The target is a GAF domain-containing protein from an Acidobacteriota bacterium.

Target sequence: MEGALTDRRYLALGRVAEMLSKGSDLDALLVPVLAAALEAVPAAQKGSILFWDEVFQTLHVSHVIGYDDPRASKATFPVTRGYAARCARERRPLVIADARRDDDIRYDGEIEELRAIRSAVLAPLLAGSRLLGVISLDSVVPGAFDENDTAMLMNVRLQRDLARYPVPSKMSD

Starting binder: DLDLQALIIIIFYLKELKNASSEEEKEEEIEQGKKEFKEFLKDNGVSDDDIEEEVEEVDELFREFKKKIQ

Predicted structure:
Amino acid sequence: MEGALTDRRYLALGRVAEMLSKGSDLDALLVPVLAAALEAVPAAQKGSILFWDEVFQTLHVSHVIGYDDPRASKATFPVTRGYAARCARERRPLVIADARRDDDIRYDGEIEELRAIRSAVLAPLLAGSRLLGVISLDSVVPGAFDENDTAMLMNVRLQRDLARYPVPSKMSD
Amino acid sequence: DLDLQALIIIIFYLKELKNASSEEEKEEEIEQGKKEFKEFLKDNGVSDDDIEEEVEEVDELFREFKKKIQ
Repeated sequence: MEGALTDRRYLALGRVAEMLSKGSDLDALLVPVLAAALEAVPAAQKGSILFWDEVFQTLHVSHVIGYDDPRASKATFPVTRGYAARCARERRPLVIADARRDDDIRYDGEIEELRAIRSAVLAPLLAGSRLLGVISLDSVVPGAFDENDTAMLMNVRLQRDLARYPVPSKMSD
Repeated sequence: DLDLQALIIIIFYLKELKNASSEEEKEEEIEQGKKEFKEFLKDNGVSDDDIEEEVEEVDELFREFKKKIQ
């Protein structure tokens, strides 16, 4: 009979347990998550995972790919402004055709790479009714995404071999 | 294969577990994480037998992590 199906289920969680046993930071677990999302949506040039802070009513960037400015990985956003906040409030996948069109979603802060973003596709990270955060995939090209990309993002599956996905070498030290 | 959102639920509750200040709070986070993961699987049409098995695996993961942060 097909013992491989049973092994497949354990392999994914076993990799998480192995990474934790080796002292990997919890944020290192987000590397394969975000990498898989970028694979699933080829139009994306950048990505970020943000976690919701209920106390401060803010989204906190936890991990990014495609940003050189180290401030991007530490950015925070109030629930009232920006397209990640809109996704969090609406609790639905979102396509941003032009991130510079609406004043309430346009980023006017200090980080040039964030100002350069023109379009995005986003999904809320939900556990039942609880908002956990938002995943955002972004492009400097306006209109890079459509509703098919929201479907792809919502259905991202991690391969059982998490070692396929790059992990920053400094974190493994 | 593990769904991205399912993995995010697990990572979120691992972070909550690490930040909890008492054993009672740690137990509450484990049980809440299992509950949320179970509801996610139900919402995605996973069978009851498979749900039970997956939730047991997540329970083991959370409890091994709790031991390591002691």

All structures and outcomes here are computed, so experiments might tell a different story.

## Mutant 1

The binder swaps are I to L at position 8, V to L at 58 and E to A at 64. I8 touches target L125, V58 touches target L13, and E64 has no stable partner. The predicted effect is neutral, so the starting binder remains the current lead. Both leucines keep the old contacts, and L8 adds target V33 and I49 without evident benefit.

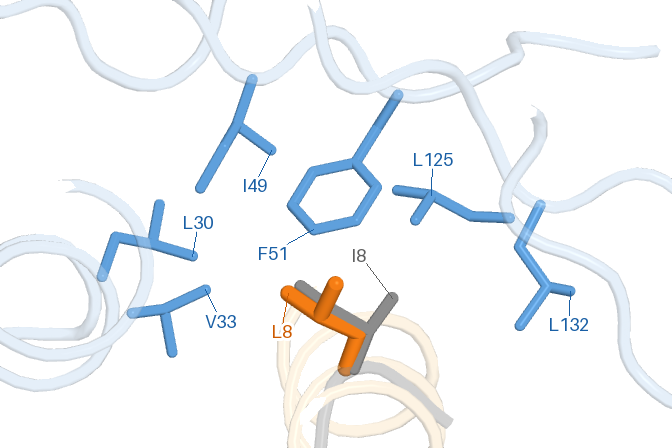
I to L at position 8, with the old side chain gray, the new one orange, and target residues including V33, I49 and L125 blue. These views use one predicted model apiece and draw its polar contacts as dashes; some don't hold up in repeat predictions, and the text doesn't count them.

## Mutant 2

Next come L to F at position 2, L to W at 7 and E to M at 57, replacing residues that meet target A12 and L158, V33 and L158, and Y10, respectively. The modelled interface holds level. F2 keeps the backbone hydrogen bond to target L158, while W7 and M57 trade partners, perhaps balancing gains against losses.

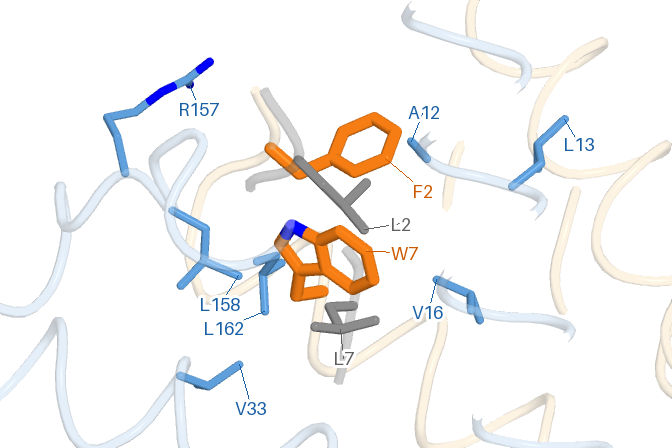
L to W at position 7 and L to F at 2, near target V16 and L158.

## Mutant 3

This mutant combines Y to F at position 13, K to L at 15 and E to A at 16. Y13 hydrogen-bonds to target R130, K15 lies against target L26 and F51 and pairs with D27, and E16 lacks a partner. It underperforms in silico. No reliable binding arrangement emerges, possibly because the hydroxyl and positive charge helped position the binder.

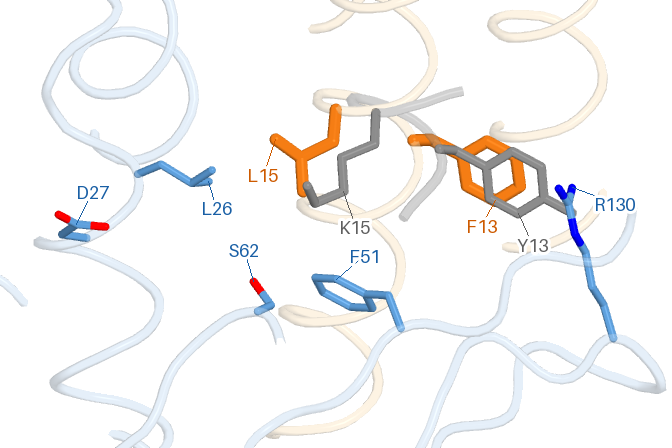
K to L at position 15 and Y to F at 13, near target D27 and R130.

## Mutant 4

The swaps are F to W at position 12, L to F at 14 and K to N at 68. The old residues contact target R130 and L132, L20 and L26, and S21, respectively. The predicted effect is negative. Both rings gain contacts, but binder K15 loses its salt bridge to target D27, suggesting that bulk disturbs this neighbourhood.

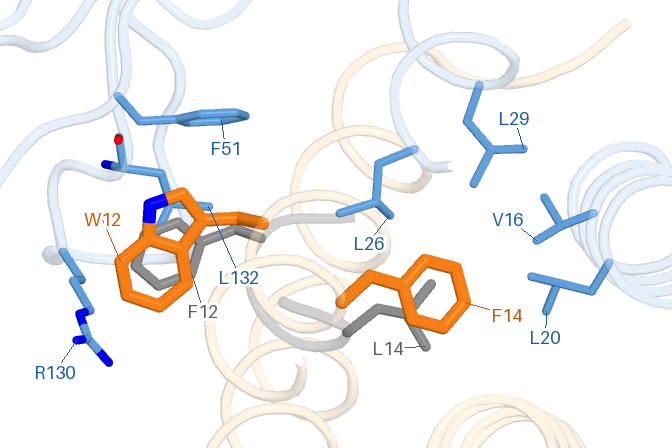
L to F at position 14 and F to W at 12, near target L26, F51 and L132.

## Mutant 5

D to L at position 1 accompanies K to E at 15 and E to K at 57. D1 grazes target loop 157–160, K15 pairs with target D27, and E57 touches target Y10. The modelled interface deteriorates, leaving the binder's placement uncertain. Repulsion between E15 and target D27 is plausible, though not isolated.

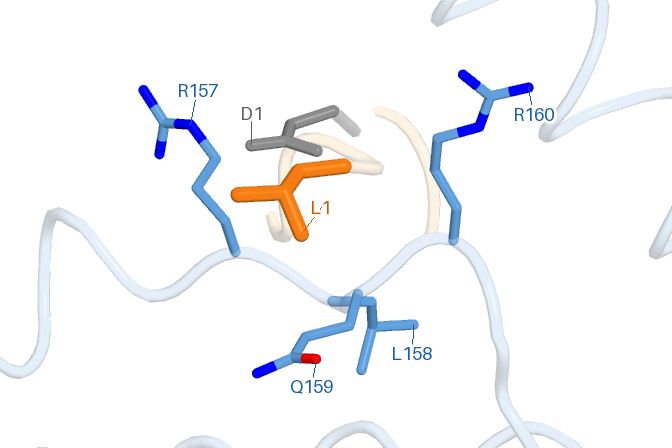
D to L at position 1, beside target R157 through R160.

## Mutant 6

Here the swaps are L to I at position 2, which meets target A12 and L158, and F to Y at 12, which meets target R130 and L132. The mutant outperforms the start in silico and becomes the current lead. I2 preserves the old contacts. Y12 adds target F51 and a hydrogen bond to R130, which may help, though either swap could contribute.

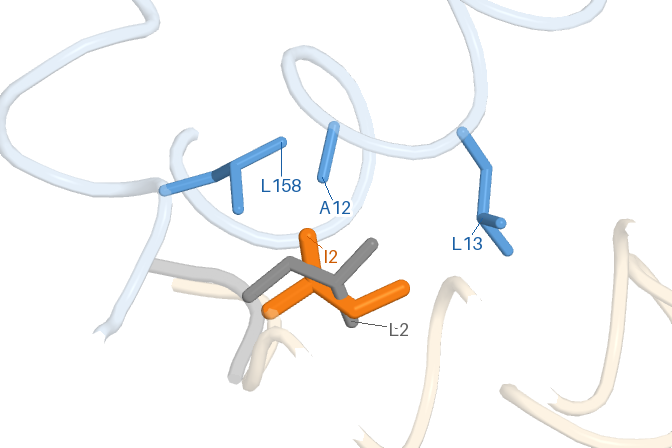
L to I at position 2, beside target A12 and L158.

## Mutant 7

Q to I at position 5 comes with E to D at both 36 and 39. Q5 touches target L125 and hydrogen-bonds to the flanking backbone, E36 touches target A127, and E39 has no lasting contact. The predicted effect is positive, and all three swaps carry forward. I5 nestles against target L125 and M154, D36 forms a salt bridge with target R130, and D39 reaches target A127. Nonpolar packing and charge pairing may outweigh the lost hydrogen bonds.

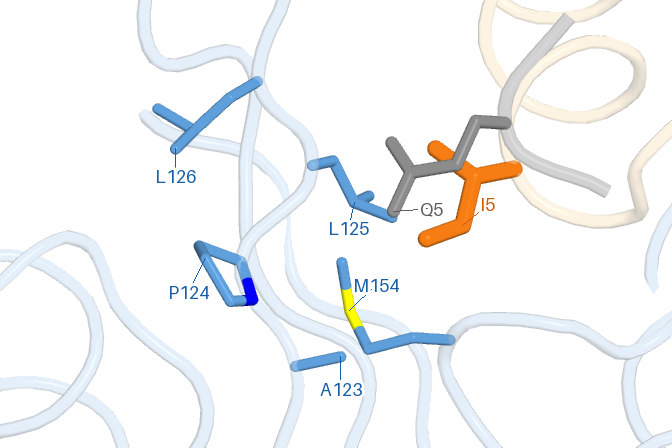
Q to I at position 5, near target L125 and M154.

## Mutant 8

The swaps are Y to F at position 12, D to Y at 36 and L to F at 61. The old residues meet target F51 and L132, A127 and R130, and L13, A17 and Y165, respectively. In silico, this underperforms the current lead. Every new ring finds contacts, but neutral Y36 gives up the salt bridge to target R130, a likely cost.

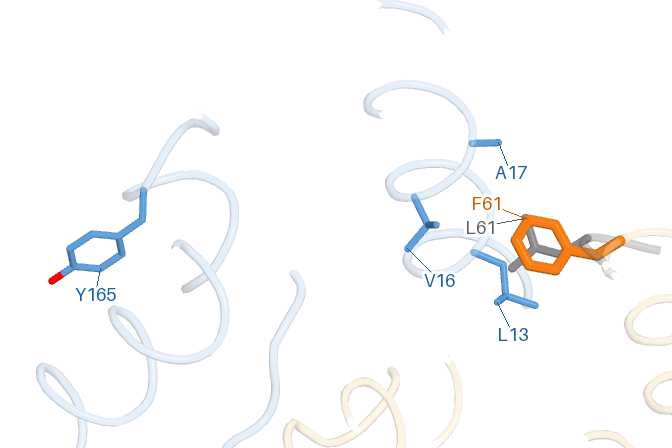
L to F at position 61, near target L13, V16 and A17.

## Mutant 9

F to Y at position 37 joins E to M at 54 and E to I at 60. F37 has no stable partner, E54 pairs with target R160, and E60 brushes target Y165. The modelled interface improves, making this the current lead. None of the new residues consistently touches the target, so contacts do not explain the gain.

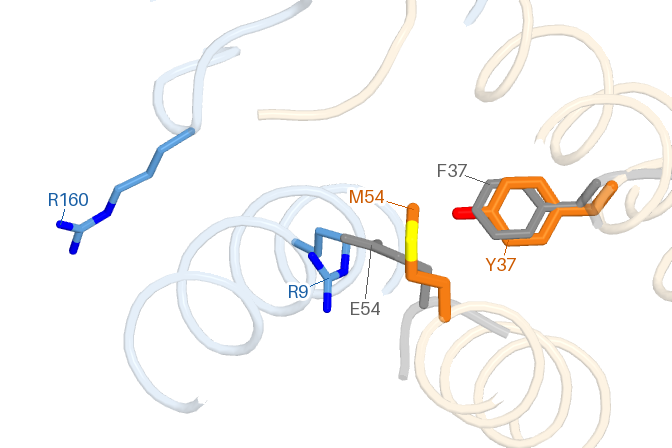
E to M at position 54 and F to Y at 37, with target R9 and R160.

## Mutant 10

I to L at position 8 and V to L at 58 return. I8 now sits against target V33, I49, F51 and L125, while V58 skims target L13. The predicted effect is negative. L8 misses target F51, and binder D36, D39 and D43 lose contacts, suggesting a looser fit.

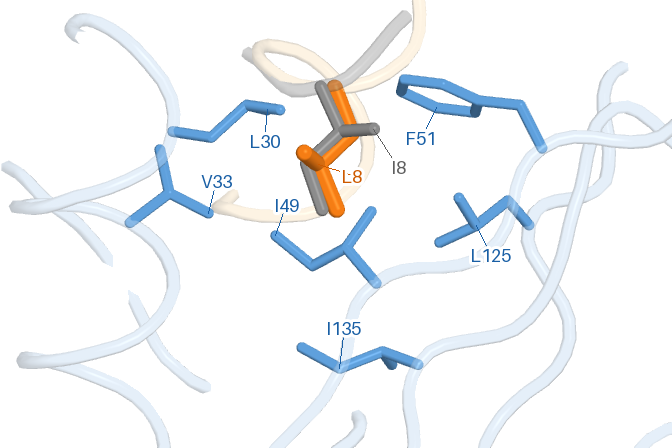
I to L at position 8, among target V33, I49, F51 and L125.

## Mutant 11

This mutant makes D to W at position 36, the partner of target R130, and V to D at 58, beside target L13. The modelled interface deteriorates sharply. The binder shifts, W36 retains only target A127, and D58 hydrogen-bonds to the target backbone. Losing the salt bridge and placing charge against nonpolar residues may both hurt.

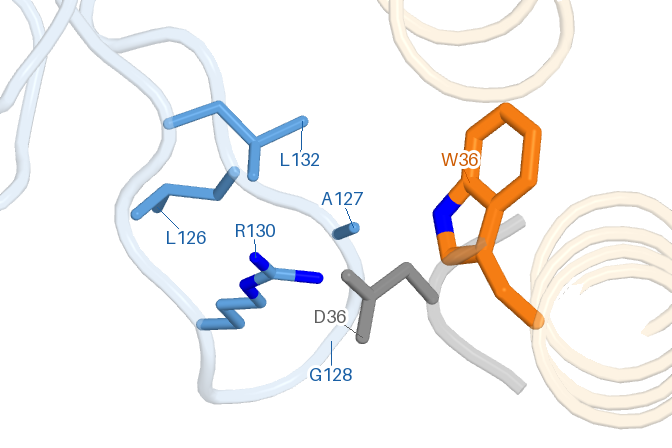
D to W at position 36, near target A127 and R130.

## Mutant 12

The swaps are I to V at position 2 and L to F at 4. Their backbones bond to target L158 and V156, respectively, and L4 also contacts target V33 and A37. The mutant underperforms in silico. Both bonds survive and F4 reaches further, but binder I8 loses target I49, perhaps through crowding.

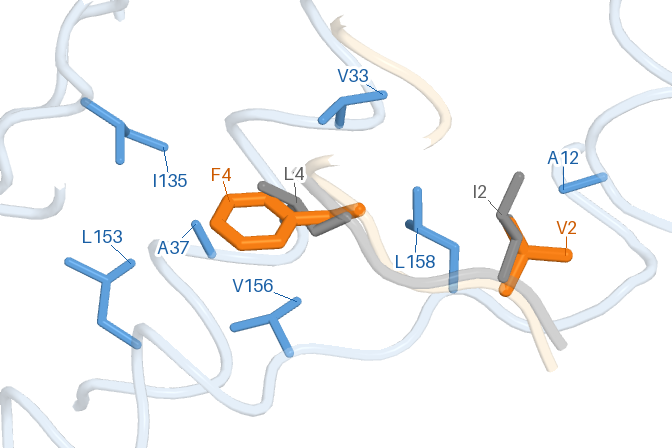
L to F at position 4 and I to V at 2, near target V33, V156 and L158.

## Mutant 13

D to S at position 3 accompanies I to T at 9 and E to R at 29. D3 pairs with target R157, I9 rests on target L132, and E29 lacks a partner. The predicted effect is strongly negative. S3 loses the salt bridge, and T9 offers target L132 a more polar surface. R29 might also disturb the charge balance, so the cause is unresolved.

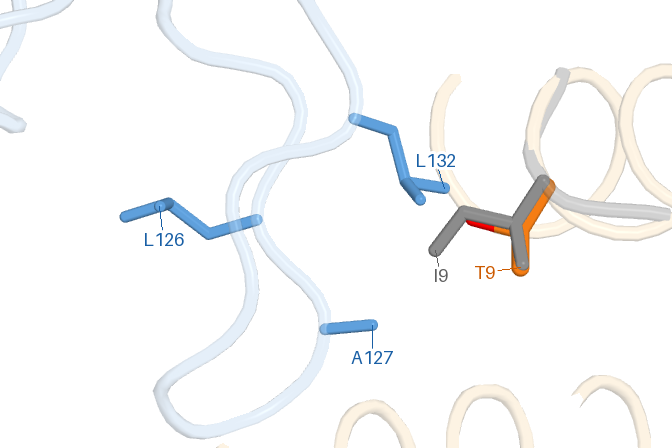
I to T at position 9, near target A127 and L132.

## Mutant 14

The swaps are F to V at position 40, N to D at 44 and V to L at 58. F40 grazes target residues 126–128, N44 has no stable partner, and V58 skims target L13. The modelled interface deteriorates. The new residues scarcely engage the target, yet the binder moves and L4 loses its backbone bond to target V156. Altered packing within the binder may be responsible.

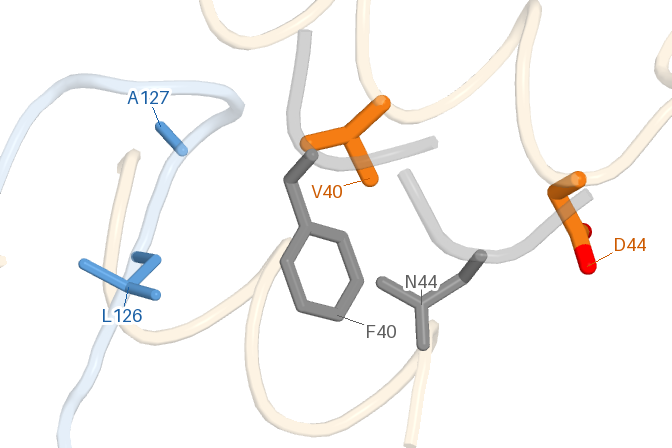
F to V at position 40 and N to D at 44, with target L126 and A127.

## Mutant 15

D to S at position 3 now joins I to L at 8 and V to L at 58. The old residues meet target R157, the patch around I49, and, lightly, L13. Performance in silico is about unchanged, and the current lead stays. S3 again loses the salt bridge, suggesting that this loss alone does not explain mutant 13. Why this fares better than mutant 10 is unclear.

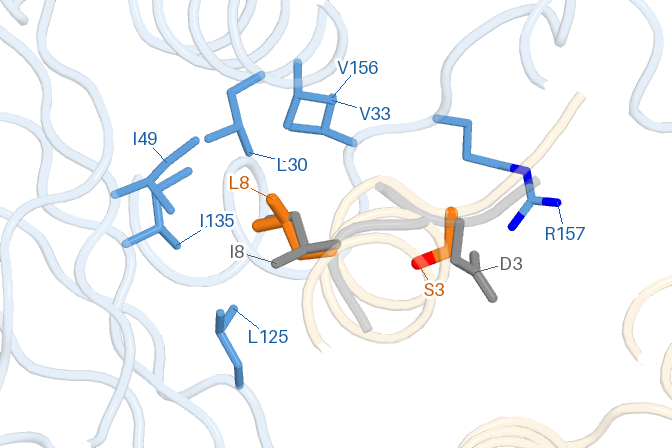
I to L at position 8 and D to S at 3, near target I49 and R157.

## Mutant 16

L to Y at position 4 comes with Y to K at 12. L4 contacts target V33, A37 and V156, and Y12 contacts target F51 and L132. A large negative effect is predicted. Y4 loses the backbone bond to target V156 and bonds to L153 instead, while K12 keeps the old partners. Both swaps probably bring unwelcome polarity to hydrophobic surfaces.

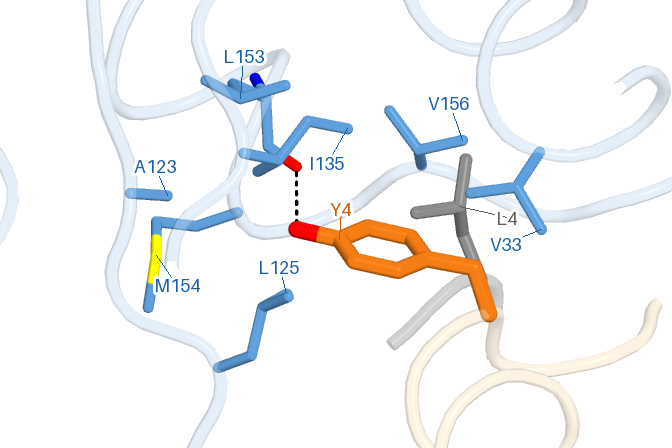
L to Y at position 4, near target L125, L153 and V156.

## Mutant 17

The swaps are K to F at position 18, against target L26, and K to N at 68, against target S21. The modelled interface is essentially as good as before, and neither swap is kept. F18 retains target L26 while N68 disengages, suggesting that neither lysine is essential.

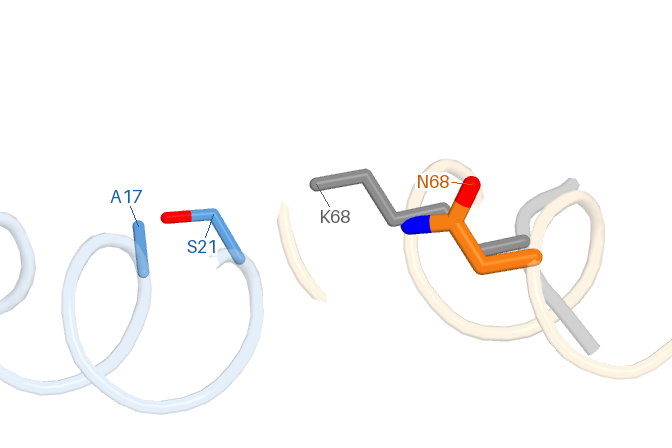
K to N at position 68, near target A17 and S21.

## Mutant 18

D to L at position 1 joins L to H at 61 and F to H at 65. The old residues meet target R157 and Q159, A17, and L20, respectively. This mutant underperforms badly in silico. L1 loses a backbone hydrogen bond to target R157, and the histidines lie against target L13 and L20, which probably prefer less polar partners.

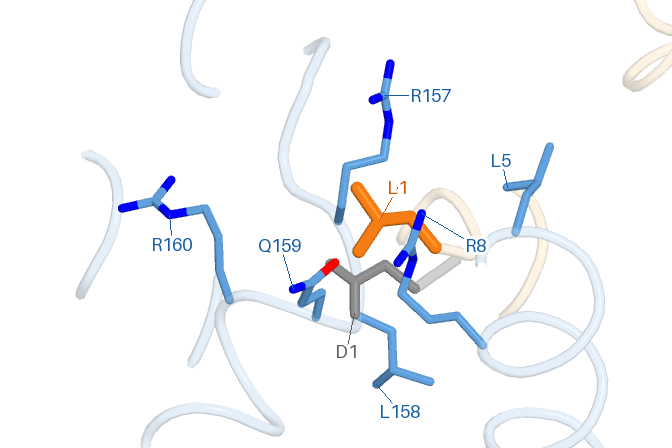
D to L at position 1, beside target R157 and Q159.

## What the predictions favor

Mutant 9, which also carries the swaps of mutants 6 and 7, is the best overall and far outperforms the start in silico.

Final binder: DIDLIALIIIIYYLKELKNASSEEEKEEEIEQGKKDYKDFLKDNGVSDDDIEEMVEEVDILFREFKKKIQ

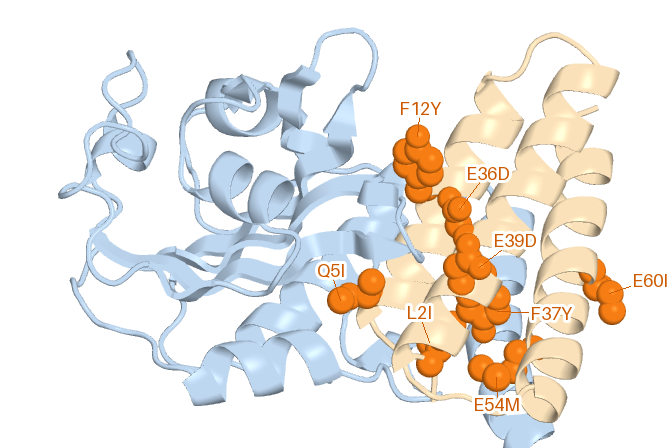
The final complex, with the target pale blue, the binder pale orange and side chains that differ from the start as orange spheres.

The binder's first helix carries much of the modelled interface. The predictions favor aliphatic residues at positions 4, 5, 7, 8, 9, 11 and 14, covering a hydrophobic target surface that includes L30, V33, I49 and L125. They also favor tyrosine at 12, nonpolar residues at 61 and 65, and backbone pairing of binder I2 and L4 with target L158 and V156.

Around this core, the favored polar pairs are binder K15 with target D27, and binder Y13 and D36 with target R130. Because swaps come in groups, the cautions are inferences: avoid large rings at 4 and 36, charge at 12 and 58, histidines at 61 and 65, and loss of the positive charge at 15. Extra contacts alone do not ensure better predicted binding.